The starting design was an antibody Fv directed at a DUF2087 domain-containing protein from Clavibacter nebraskensis. It sat with CDR-H3 and the light-chain CDRs against the target's strands and adjoining loops. Nothing was assayed: the structures, and every effect on binding, were a model's predictions.

Target sequence: MEADGTASATDDVFRAILAQQPATPRAQGVERFLRDGRIAQWPAGPADLDALLRHVVTQVLEPDEVLDEKALTERLLRLTDDHALLRRHLVDAGLVLRTRSGSEYARAATEPA

Starting design, numbered sequentially along each chain: VH: EVQLVESGGGLVKPGGSLKLSCTASGFTFSTAGMSWVRQTPEKRLEWVAFINKDGDKIYYPDTVKGRFTISRDNAENTLYLQMSSLKSEDTAIYYCARKQGLVLYYWGLGTTLTVSS VL: DIQMTQSPSSLSASLGGRVTITCKASQDVNKLLAWYQHKPGKGPRLLIHYTSRLAPGIPSRFSGSGSGRDYSFSISNLEPEDVATYYCLQFSDGYSFGAGTKLELK

Computed backbone of the complex, before any changes:
Amino acid sequence: MEADGTASATDDVFRAILAQQPATPRAQGVERFLRDGRIAQWPAGPADLDALLRHVVTQVLEPDEVLDEKALTERLLRLTDDHALLRRHLVDAGLVLRTRSGSEYARAATEPA
Amino acid sequence: EVQLVESGGGLVKPGGSLKLSCTASGFTFSTAGMSWVRQTPEKRLEWVAFINKDGDKIYYPDTVKGRFTISRDNAENTLYLQMSSLKSEDTAIYYCARKQGLVLYYWGLGTTLTVSS
Amino acid sequence: DIQMTQSPSSLSASLGGRVTITCKASQDVNKLLAWYQHKPGKGPRLLIHYTSRLAPGIPSRFSGSGSGRDYSFSISNLEPEDVATYYCLQFSDGYSFGAGTKLELK
């Protein structure tokens, strides 16, 4: 293949440039939605949203912990100014359980420590 | 390994009093809400008391309210149930249970209270 | 108070078979429902929480489903160690247990 030897060399140069940029390798995980540990961009797709929410729940609740709504809100405010939206997403995704009165919030138990 | 060991059960006359203890090990007791649950002779399970980790939220069903007092000593890893004005319908096996998240996940083997004339 | 109606009160089934137990809540419990196994001389053992999530170490032959007020629990491939009494628990508003189902093998 004589025709594409030049194109192959060009692709290698682009890969090297992208590998040197510090933000590019990390943009593929949930961290592309975070800035300084806060939610900067809400994912558009449901798979990306689920991944972000699974990360978030580990940041705001310990596996055995039970919080009232005020205490949970204080934790959520570390990650976003829209704590009500984040709380609703976590509950809707089944990652956080809430009693009927809203008196208790906890992680959905997945595995013991 | 999580372990919960109840003690203090026995035979008591109606109107009497008794205090149950539950000693916890294998976890950080001070981080967990705790409950007492009893199994009646008819094999029904009935929740009888809850206390949160700090002891500032305590709940009872109407059947025992005013007669039973749940308490905890986090320094001694011990849960208590003080029972007074005991009735024959309080006869049961009493279990100590650790709340994990919203469910009662770890249970002891129970201690038996018999209230009989 | 939320009342739980558990059916049936007793079951007899063959080794390797399948059984299903139901609980109906007097009010919507929003999937905040657990299933326990209880054997004499032991404490109750959590099998399933949040309707369908297996507790750690519980084999997949145990399963749960449901929503709203209506919940089901099944055991497939019955083994001798499954002889026990089974209880549902709602934890949406306080704790209420079903009356229990005693399972025996034929």
């Amino acid at each position: 293949m004589e025709a594409d030897g030049t194109a192959s060399a060009t692709d290698d140069v682009f890969r090297a440039i992208l590998a040197q940029q510090p933000a590019t390798p990390r943009a593929q995980g949930v961290e592309r939605f975070l800035r300084d540990g806060r939610i900067a961009q809400w994912p558009a797709g449901p798979a990306d949203l689920d991944a972000l929410l699974r990360h978030v729940v580990t940041q705001v609740l310990e596996p055995d912990e039970v919080l009232d709504e005020k205490a949970l809100t204080e934790r959520l405010l570390r990650l976003t100014d829209d704590h009500a939206l984040l709380r609703r997403h976590l509950v809707d995704a089944g990652l956080v359980l809430r009693t009927r009165s809203g008196s208790e919030y906890a992680r959905a138990a997945t595995e013991p420590a | 390994e999580v372990q919960l060991v109840e003690s203090g059960g026995g035979l008591v006359k109606p109107g009497g009093s008794l205090k149950l203890s539950c000693t916890a090990s294998g976890f950080t007791f001070s981080t967990a809400g705790m409950s007492w649950v009893r199994q009646t002779p008819e094999k029904r399970l009935e929740w009888v008391a809850f206390i949160n980790k700090d002891g500032d939220k305590i709940y009872y069903p109407d059947t025992v309210k005013g007669r039973f007092t749940i308490s905890r000593d986090n320094a001694e890893n011990t849960l208590y149930l003080q029972m007074s004005s005991l009735k024959s319908e309080d006869t049961a096996i009493y279990y100590c249970a650790r709340k994990q998240g919203l469910v009662l996940y770890y249970w002891g083997l129970g201690t038996t209270l018999t209230v009989s004339s | 108070d939320i009342q739980m109606t558990q059916s049936p009160s007793s079951l007899s089934a063959s080794l390797g078979g399948r059984v299903t137990i139901t609980c109906k809540a007097s009010q919507d419990v929003n999937k905040l429902l657990a299933w326990y196994q209880h054997k004499p001389g032991k404490g109750p053992r959590l099998l399933i929480h949040y309707t369908s999530r297996l507790a750690p170490g519980i084999p997949s032959r145990f399963s749960g489903s449901g929503s709203g007020r209506d919940y089901s629990f099944s055991i497939s491939n019955l083994e001798p160690e499954d002889v026990a009494t089974y209880y549902c628990l709602q934890f949406s508003d306080g704790y209420s247990f079903g009356a229990g189902t005693k399972l025996e093998l034929k």

Heavy-chain Arg98 and Lys99 formed salt bridges with target Asp64 and Glu104, while heavy-chain Leu102 lay against target Leu97, Thr99, Glu104 and Ala106. Light-chain Leu32 and Tyr50 also met target Leu97, and light-chain Asp28 and Ser92 hydrogen-bonded to target Arg100. This design was the first running best.

With heavy-chain p.Lys57Tyr, in CDR-H2, the binder was expected to bind far less tightly. The lysine had only grazed target Asp68, and the mutant could not be placed reliably. A positive charge near that aspartate may have mattered more than the slight contact suggested.

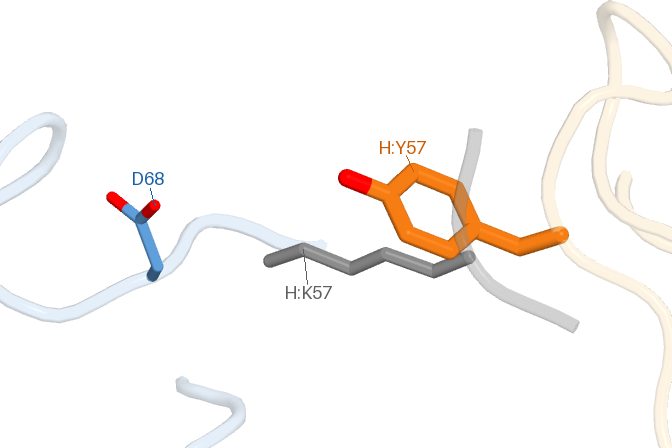
Heavy-chain p.Lys57Tyr beside target Asp68, with the old side chain gray, the new one orange and target residues blue. Dashes in these pictures mark polar contacts in a single prediction; a bond that most other predictions lack is treated as absent in the text.

Computationally, the binder carrying heavy-chain p.Leu102Tyr, in CDR-H3, compared very unfavorably with the running best. Leucine had nestled among target Leu97, Thr99, Glu104 and Ala106, whereas tyrosine gave no dependable pose. Its rigid ring was probably too bulky for that space.

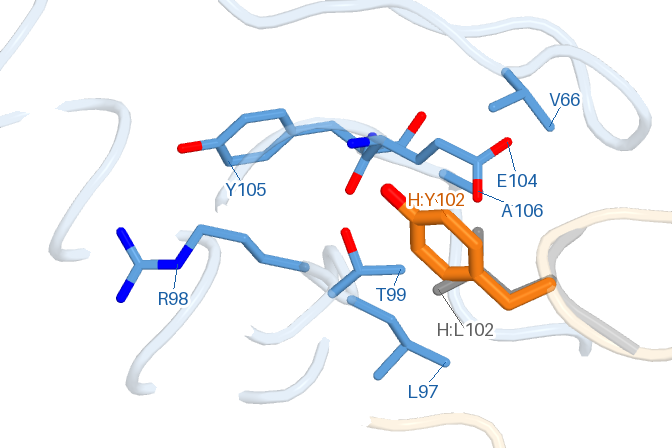
Heavy-chain p.Leu102Tyr, overlaid on the earlier pose, among target Val66, Leu97, Thr99, Glu104 and Ala106.

Grafting heavy-chain p.Leu102Thr and light-chain p.Tyr50Phe onto the running best greatly loosened its predicted grip. Both original residues had touched target Leu97, and the new pose was uncertain. Threonine is shorter and more polar than leucine, and phenylalanine lacks tyrosine's hydroxyl; either change could have been responsible.

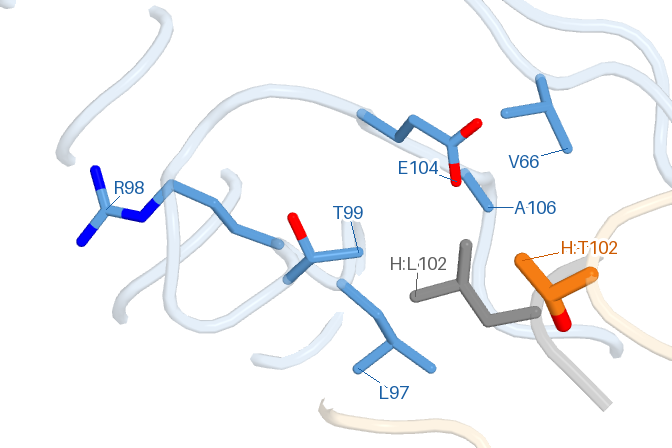
Heavy-chain p.Leu102Thr near target Val66, Leu97, Thr99, Glu104 and Ala106.

With light-chain p.Arg53Met, in CDR-L2, the binder was expected to bind about as tightly. Arginine's hydrogen bond to the target Gly94 backbone gave way to methionine packing against target Ala109 and Pro112. The binder shifted, and light-chain Pro56 left target Glu111 and Pro112. Gains and losses apparently balanced, and the mutation was not kept.

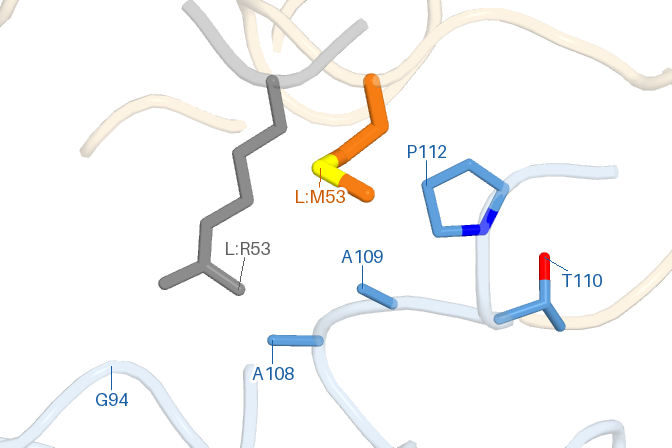
Light-chain p.Arg53Met with target Gly94, Ala109 and Pro112.

Computationally, the binder carrying heavy-chain p.Lys99Tyr, in CDR-H3, bound far less favorably than the running best. Neutral tyrosine could not reproduce lysine's salt bridge with target Glu104, and no convincing pose emerged. The position seemed to need a positive charge.

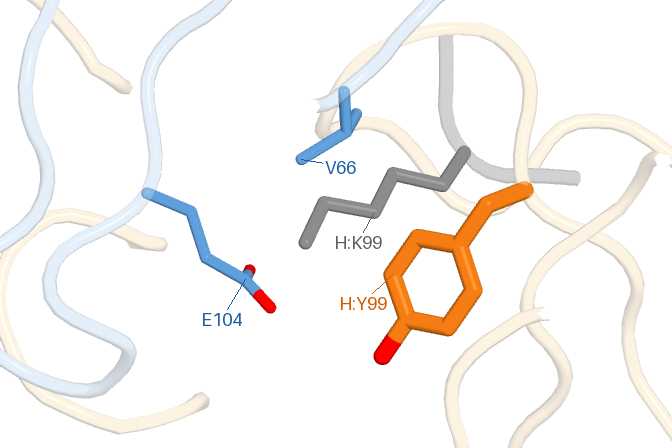
Heavy-chain p.Lys99Tyr near target Val66 and Glu104.

Grafting heavy-chain p.Leu102Met and p.Tyr106Arg onto the running best left its predicted grip about unchanged. In a shifted pose, methionine kept target Glu104 and Ala106 but exchanged Leu97 and Thr99 for Val66 and Tyr105. Heavy-chain Tyr106 had brushed target Pro112; arginine found no lasting partner. Losses included the salt bridge to target Asp64 and the hydrogen bond to target Gly94. A flexible, nonpolar replacement for the leucine thus appeared tolerable, but neither mutation was kept.

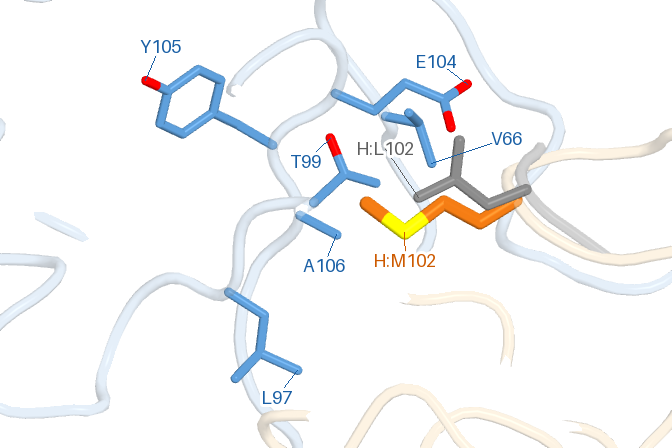
Heavy-chain p.Leu102Met, with the old binder overlaid on the new pose, among target Val66, Leu97, Glu104, Tyr105 and Ala106.

With light-chain p.Leu32Tyr, in CDR-L1, the binder was expected to bind less tightly. Leucine had made a hydrophobic contact with target Leu97, while the mutant had no trustworthy placement. The larger, more polar ring may have fitted that patch poorly.

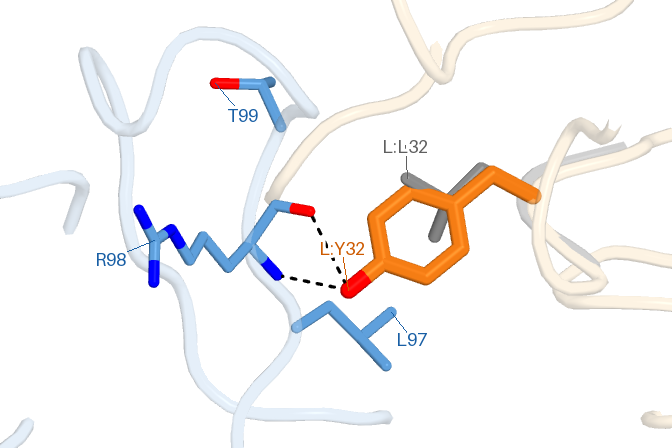
Light-chain p.Leu32Tyr beside target Leu97, Arg98 and Thr99.

Computationally, the binder carrying heavy-chain p.Tyr105Phe and light-chain p.Leu32His fell far behind the running best. The tyrosine had only skimmed target Pro112, and the leucine had rested on target Leu97; the mutant's pose was unresolved. Polar histidine beside a hydrophobic residue was a plausible cause, though the mutations were not separated.

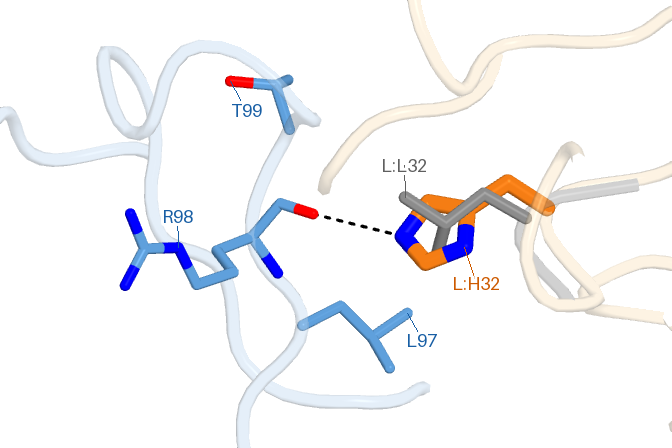
Light-chain p.Leu32His beside target Leu97, Arg98 and Thr99.

Grafting heavy-chain p.Gln100Tyr, in CDR-H3, onto the running best improved its predicted grip. Glutamine had touched only target Asp64. Tyrosine also reached target Pro63, Glu111 and Pro112 and hydrogen-bonded to the Glu111 backbone, while heavy-chain Leu102 gained target Val66. Light-chain Asp28 lost its bond to target Arg100, and light-chain Pro56 left target Pro112. A broad ring spanning two target loops likely outweighed those losses, and this design became the running best.

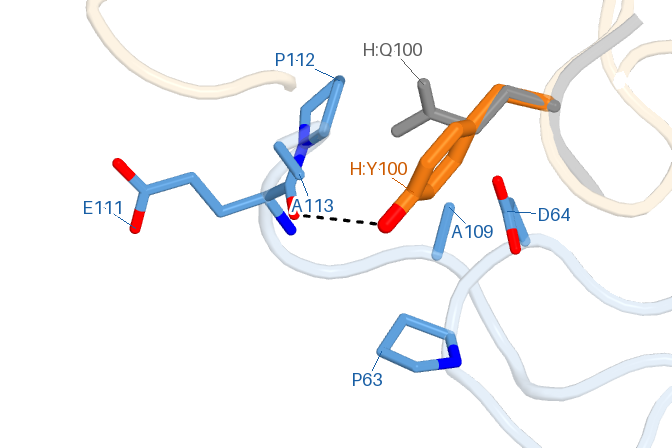
Heavy-chain p.Gln100Tyr among target Pro63, Asp64, Glu111 and Pro112.

With heavy-chain p.Val103Ile and p.Tyr105Arg, both in CDR-H3, the binder was expected to bind more tightly. Neither valine nor isoleucine held a lasting contact. Arginine traded tyrosine's packing on target Pro112 for packing and a backbone hydrogen bond at target Thr110, which heavy-chain Tyr100 now reached too. Arginine's long hydrogen-bond donor suited exposed backbone, but the credit belonged to the pair, and both were carried forward.

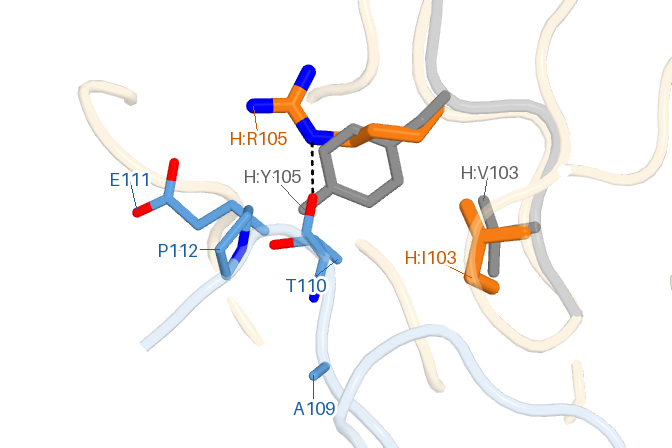
Heavy-chain p.Tyr105Arg and p.Val103Ile near target Ala109, Thr110, Glu111 and Pro112.

Computationally, the binder carrying heavy-chain p.Lys99Arg and p.Leu104Ile bound favorably compared with the running best. Arginine preserved the salt bridge with target Glu104, and isoleucine, like leucine before it, had no stable target contact. The heavy-chain Gly101 backbone gained a hydrogen bond to target Asp64, perhaps because the pair subtly reshaped CDR-H3. Both mutations were kept.

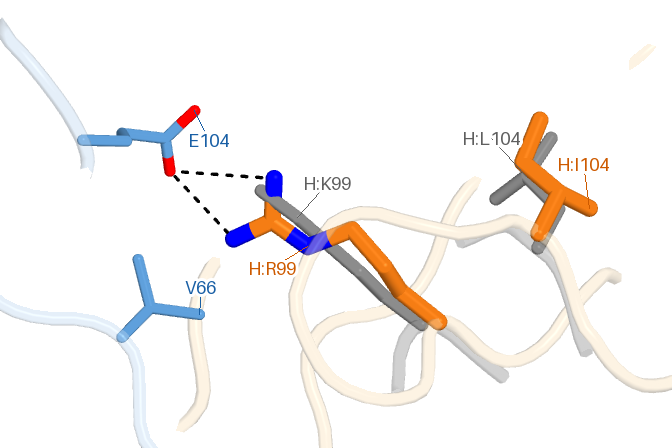
Heavy-chain p.Lys99Arg and p.Leu104Ile with target Val66 and Glu104.

Grafting heavy-chain p.Leu102Ser onto the running best sharply loosened its predicted grip. Leucine had filled the space among target Val66, Leu97, Thr99, Glu104 and Ala106; serine yielded no reliable pose. Together with the tyrosine, threonine and methionine designs, this suggested a need for a medium-sized nonpolar side chain.

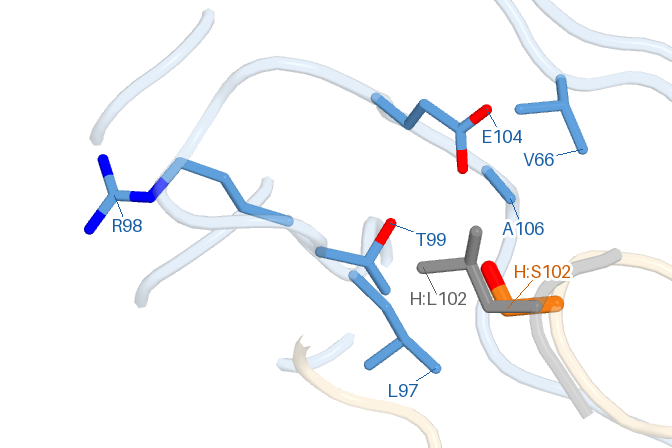
Heavy-chain p.Leu102Ser among target Val66, Leu97, Thr99, Glu104 and Ala106.

With heavy-chain p.Ile103Tyr and light-chain p.Gln27Arg, the binder was expected to bind much less tightly. Isoleucine had lain at the fringe of target Ala109 and Thr110, whereas tyrosine packed against and hydrogen-bonded to target Glu111. However, heavy-chain Tyr100 and Arg105 lost their bonds to the target backbone. In CDR-L1, glutamine's packing and hydrogen bond with target Arg100 became a meeting of two positive charges. Repulsion, the lost bonds or both could explain the drop.

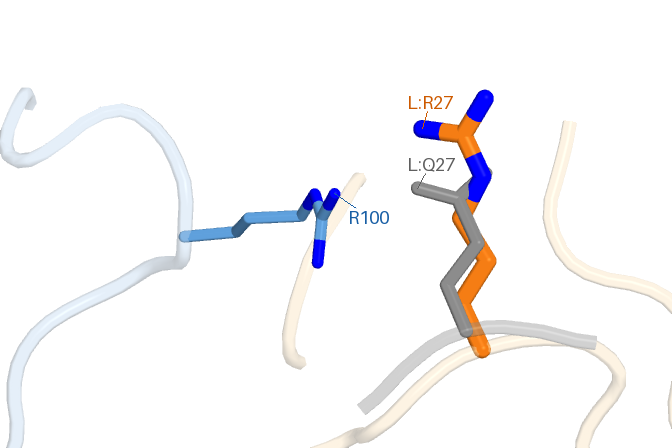
Light-chain p.Gln27Arg beside target Arg100.

Computationally, the binder carrying light-chain p.Leu32Glu and p.Ser92Met bound much less favorably than the running best. Glutamate still touched target Leu97, and methionine, in CDR-L3, retained the backbone-to-backbone bond with target Arg100. New contacts formed with target Arg98 and Ala108, but heavy-chain Tyr100 left target Ala109 and Thr110, and heavy-chain Gly101 lost its bond to target Asp64. Placing a charge against leucine may have been costly, although methionine's share was unknown.

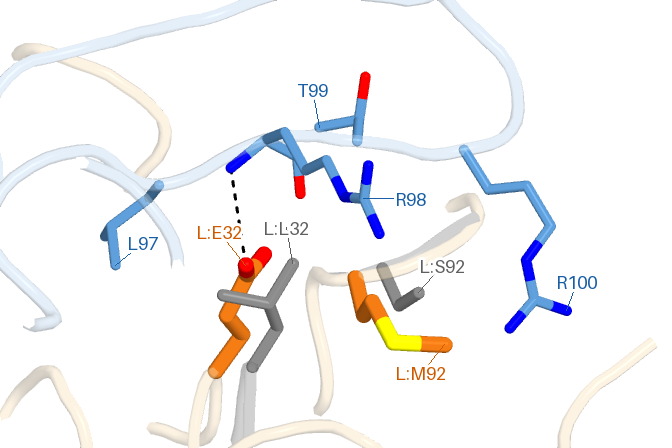
Light-chain p.Leu32Glu and p.Ser92Met along target Leu97, Arg98, Thr99 and Arg100.

Grafting light-chain p.Asp28Gly and p.Leu32His onto the running best greatly weakened its predicted grip. Glycine gave up aspartate's faint contact with target Arg100, and histidine exchanged packing on target Leu97 for a hydrogen bond to the target Arg98 backbone. Heavy-chain Tyr100, Gly101 and Arg105 all lost hydrogen bonds. The new polar contact apparently could not make up for what the pair disturbed.

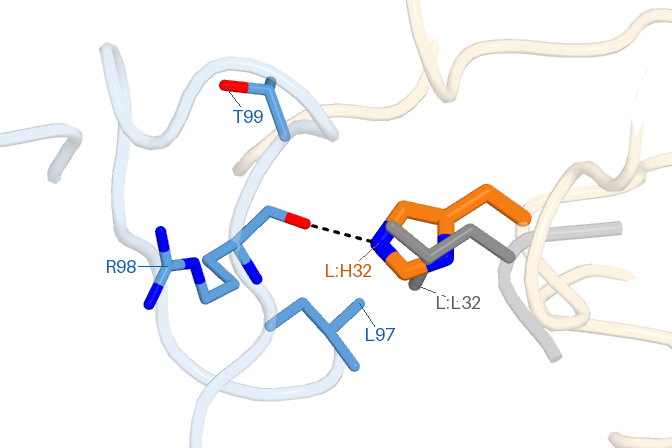
Light-chain p.Leu32His with target Leu97, Arg98 and Thr99.

With heavy-chain p.Arg105Tyr and light-chain p.Phe91Tyr, the binder was expected to bind less tightly. The heavy-chain reversion gave up the packing and hydrogen bond at target Thr110 and returned to target Pro112. In CDR-L3, phenylalanine had rested on target Leu97, but tyrosine merely grazed target Thr99. Heavy-chain Tyr106 gained target Pro112, while light-chain His49 lost target Thr110. Either mutation might have accounted for the decline.

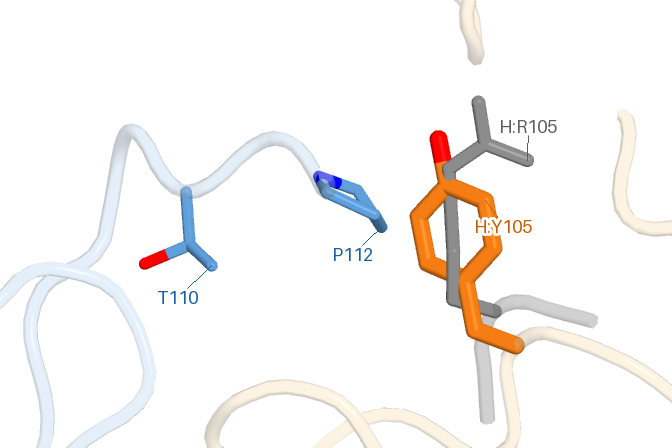
Heavy-chain p.Arg105Tyr near target Thr110 and Pro112.

The best design overall therefore carried heavy-chain p.Lys99Arg, p.Gln100Tyr, p.Val103Ile, p.Leu104Ile and p.Tyr105Arg, all in CDR-H3. It had a confidently modelled interface and was predicted to bind far better than the start.

Final design: VH: EVQLVESGGGLVKPGGSLKLSCTASGFTFSTAGMSWVRQTPEKRLEWVAFINKDGDKIYYPDTVKGRFTISRDNAENTLYLQMSSLKSEDTAIYYCARRYGLIIRYWGLGTTLTVSS VL: DIQMTQSPSSLSASLGGRVTITCKASQDVNKLLAWYQHKPGKGPRLLIHYTSRLAPGIPSRFSGSGSGRDYSFSISNLEPEDVATYYCLQFSDGYSFGAGTKLELK

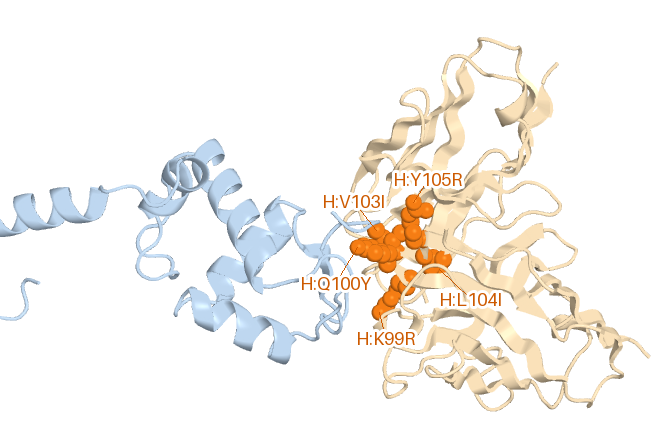
The final complex, with the target pale blue, the binder pale orange and side chains that differ from the start as orange spheres.

The predictions favored a nonpolar center: leucine at heavy-chain 102, with methionine a possible substitute, and light-chain Leu32, Tyr50 and Phe91 gathered around target Leu97. Around it, they favored positive side chains at heavy-chain 57, 98 and 99, which in the final model paired with target Asp68, Asp64 and Glu104 respectively. The target's C-terminal loop was best met by tyrosine at heavy-chain 100 and, on evidence from paired mutations, arginine at heavy-chain 105, both hydrogen-bonding to its backbone.

The predictions argued against tyrosine in place of the positive residues at heavy-chain 57 and 99, small polar or bulky aromatic residues at heavy-chain 102, and rings or charges at light-chain 32. More tentatively, they disfavored a positive charge facing target Arg100, and new contacts gained at the expense of the CDR-H3 hydrogen bonds.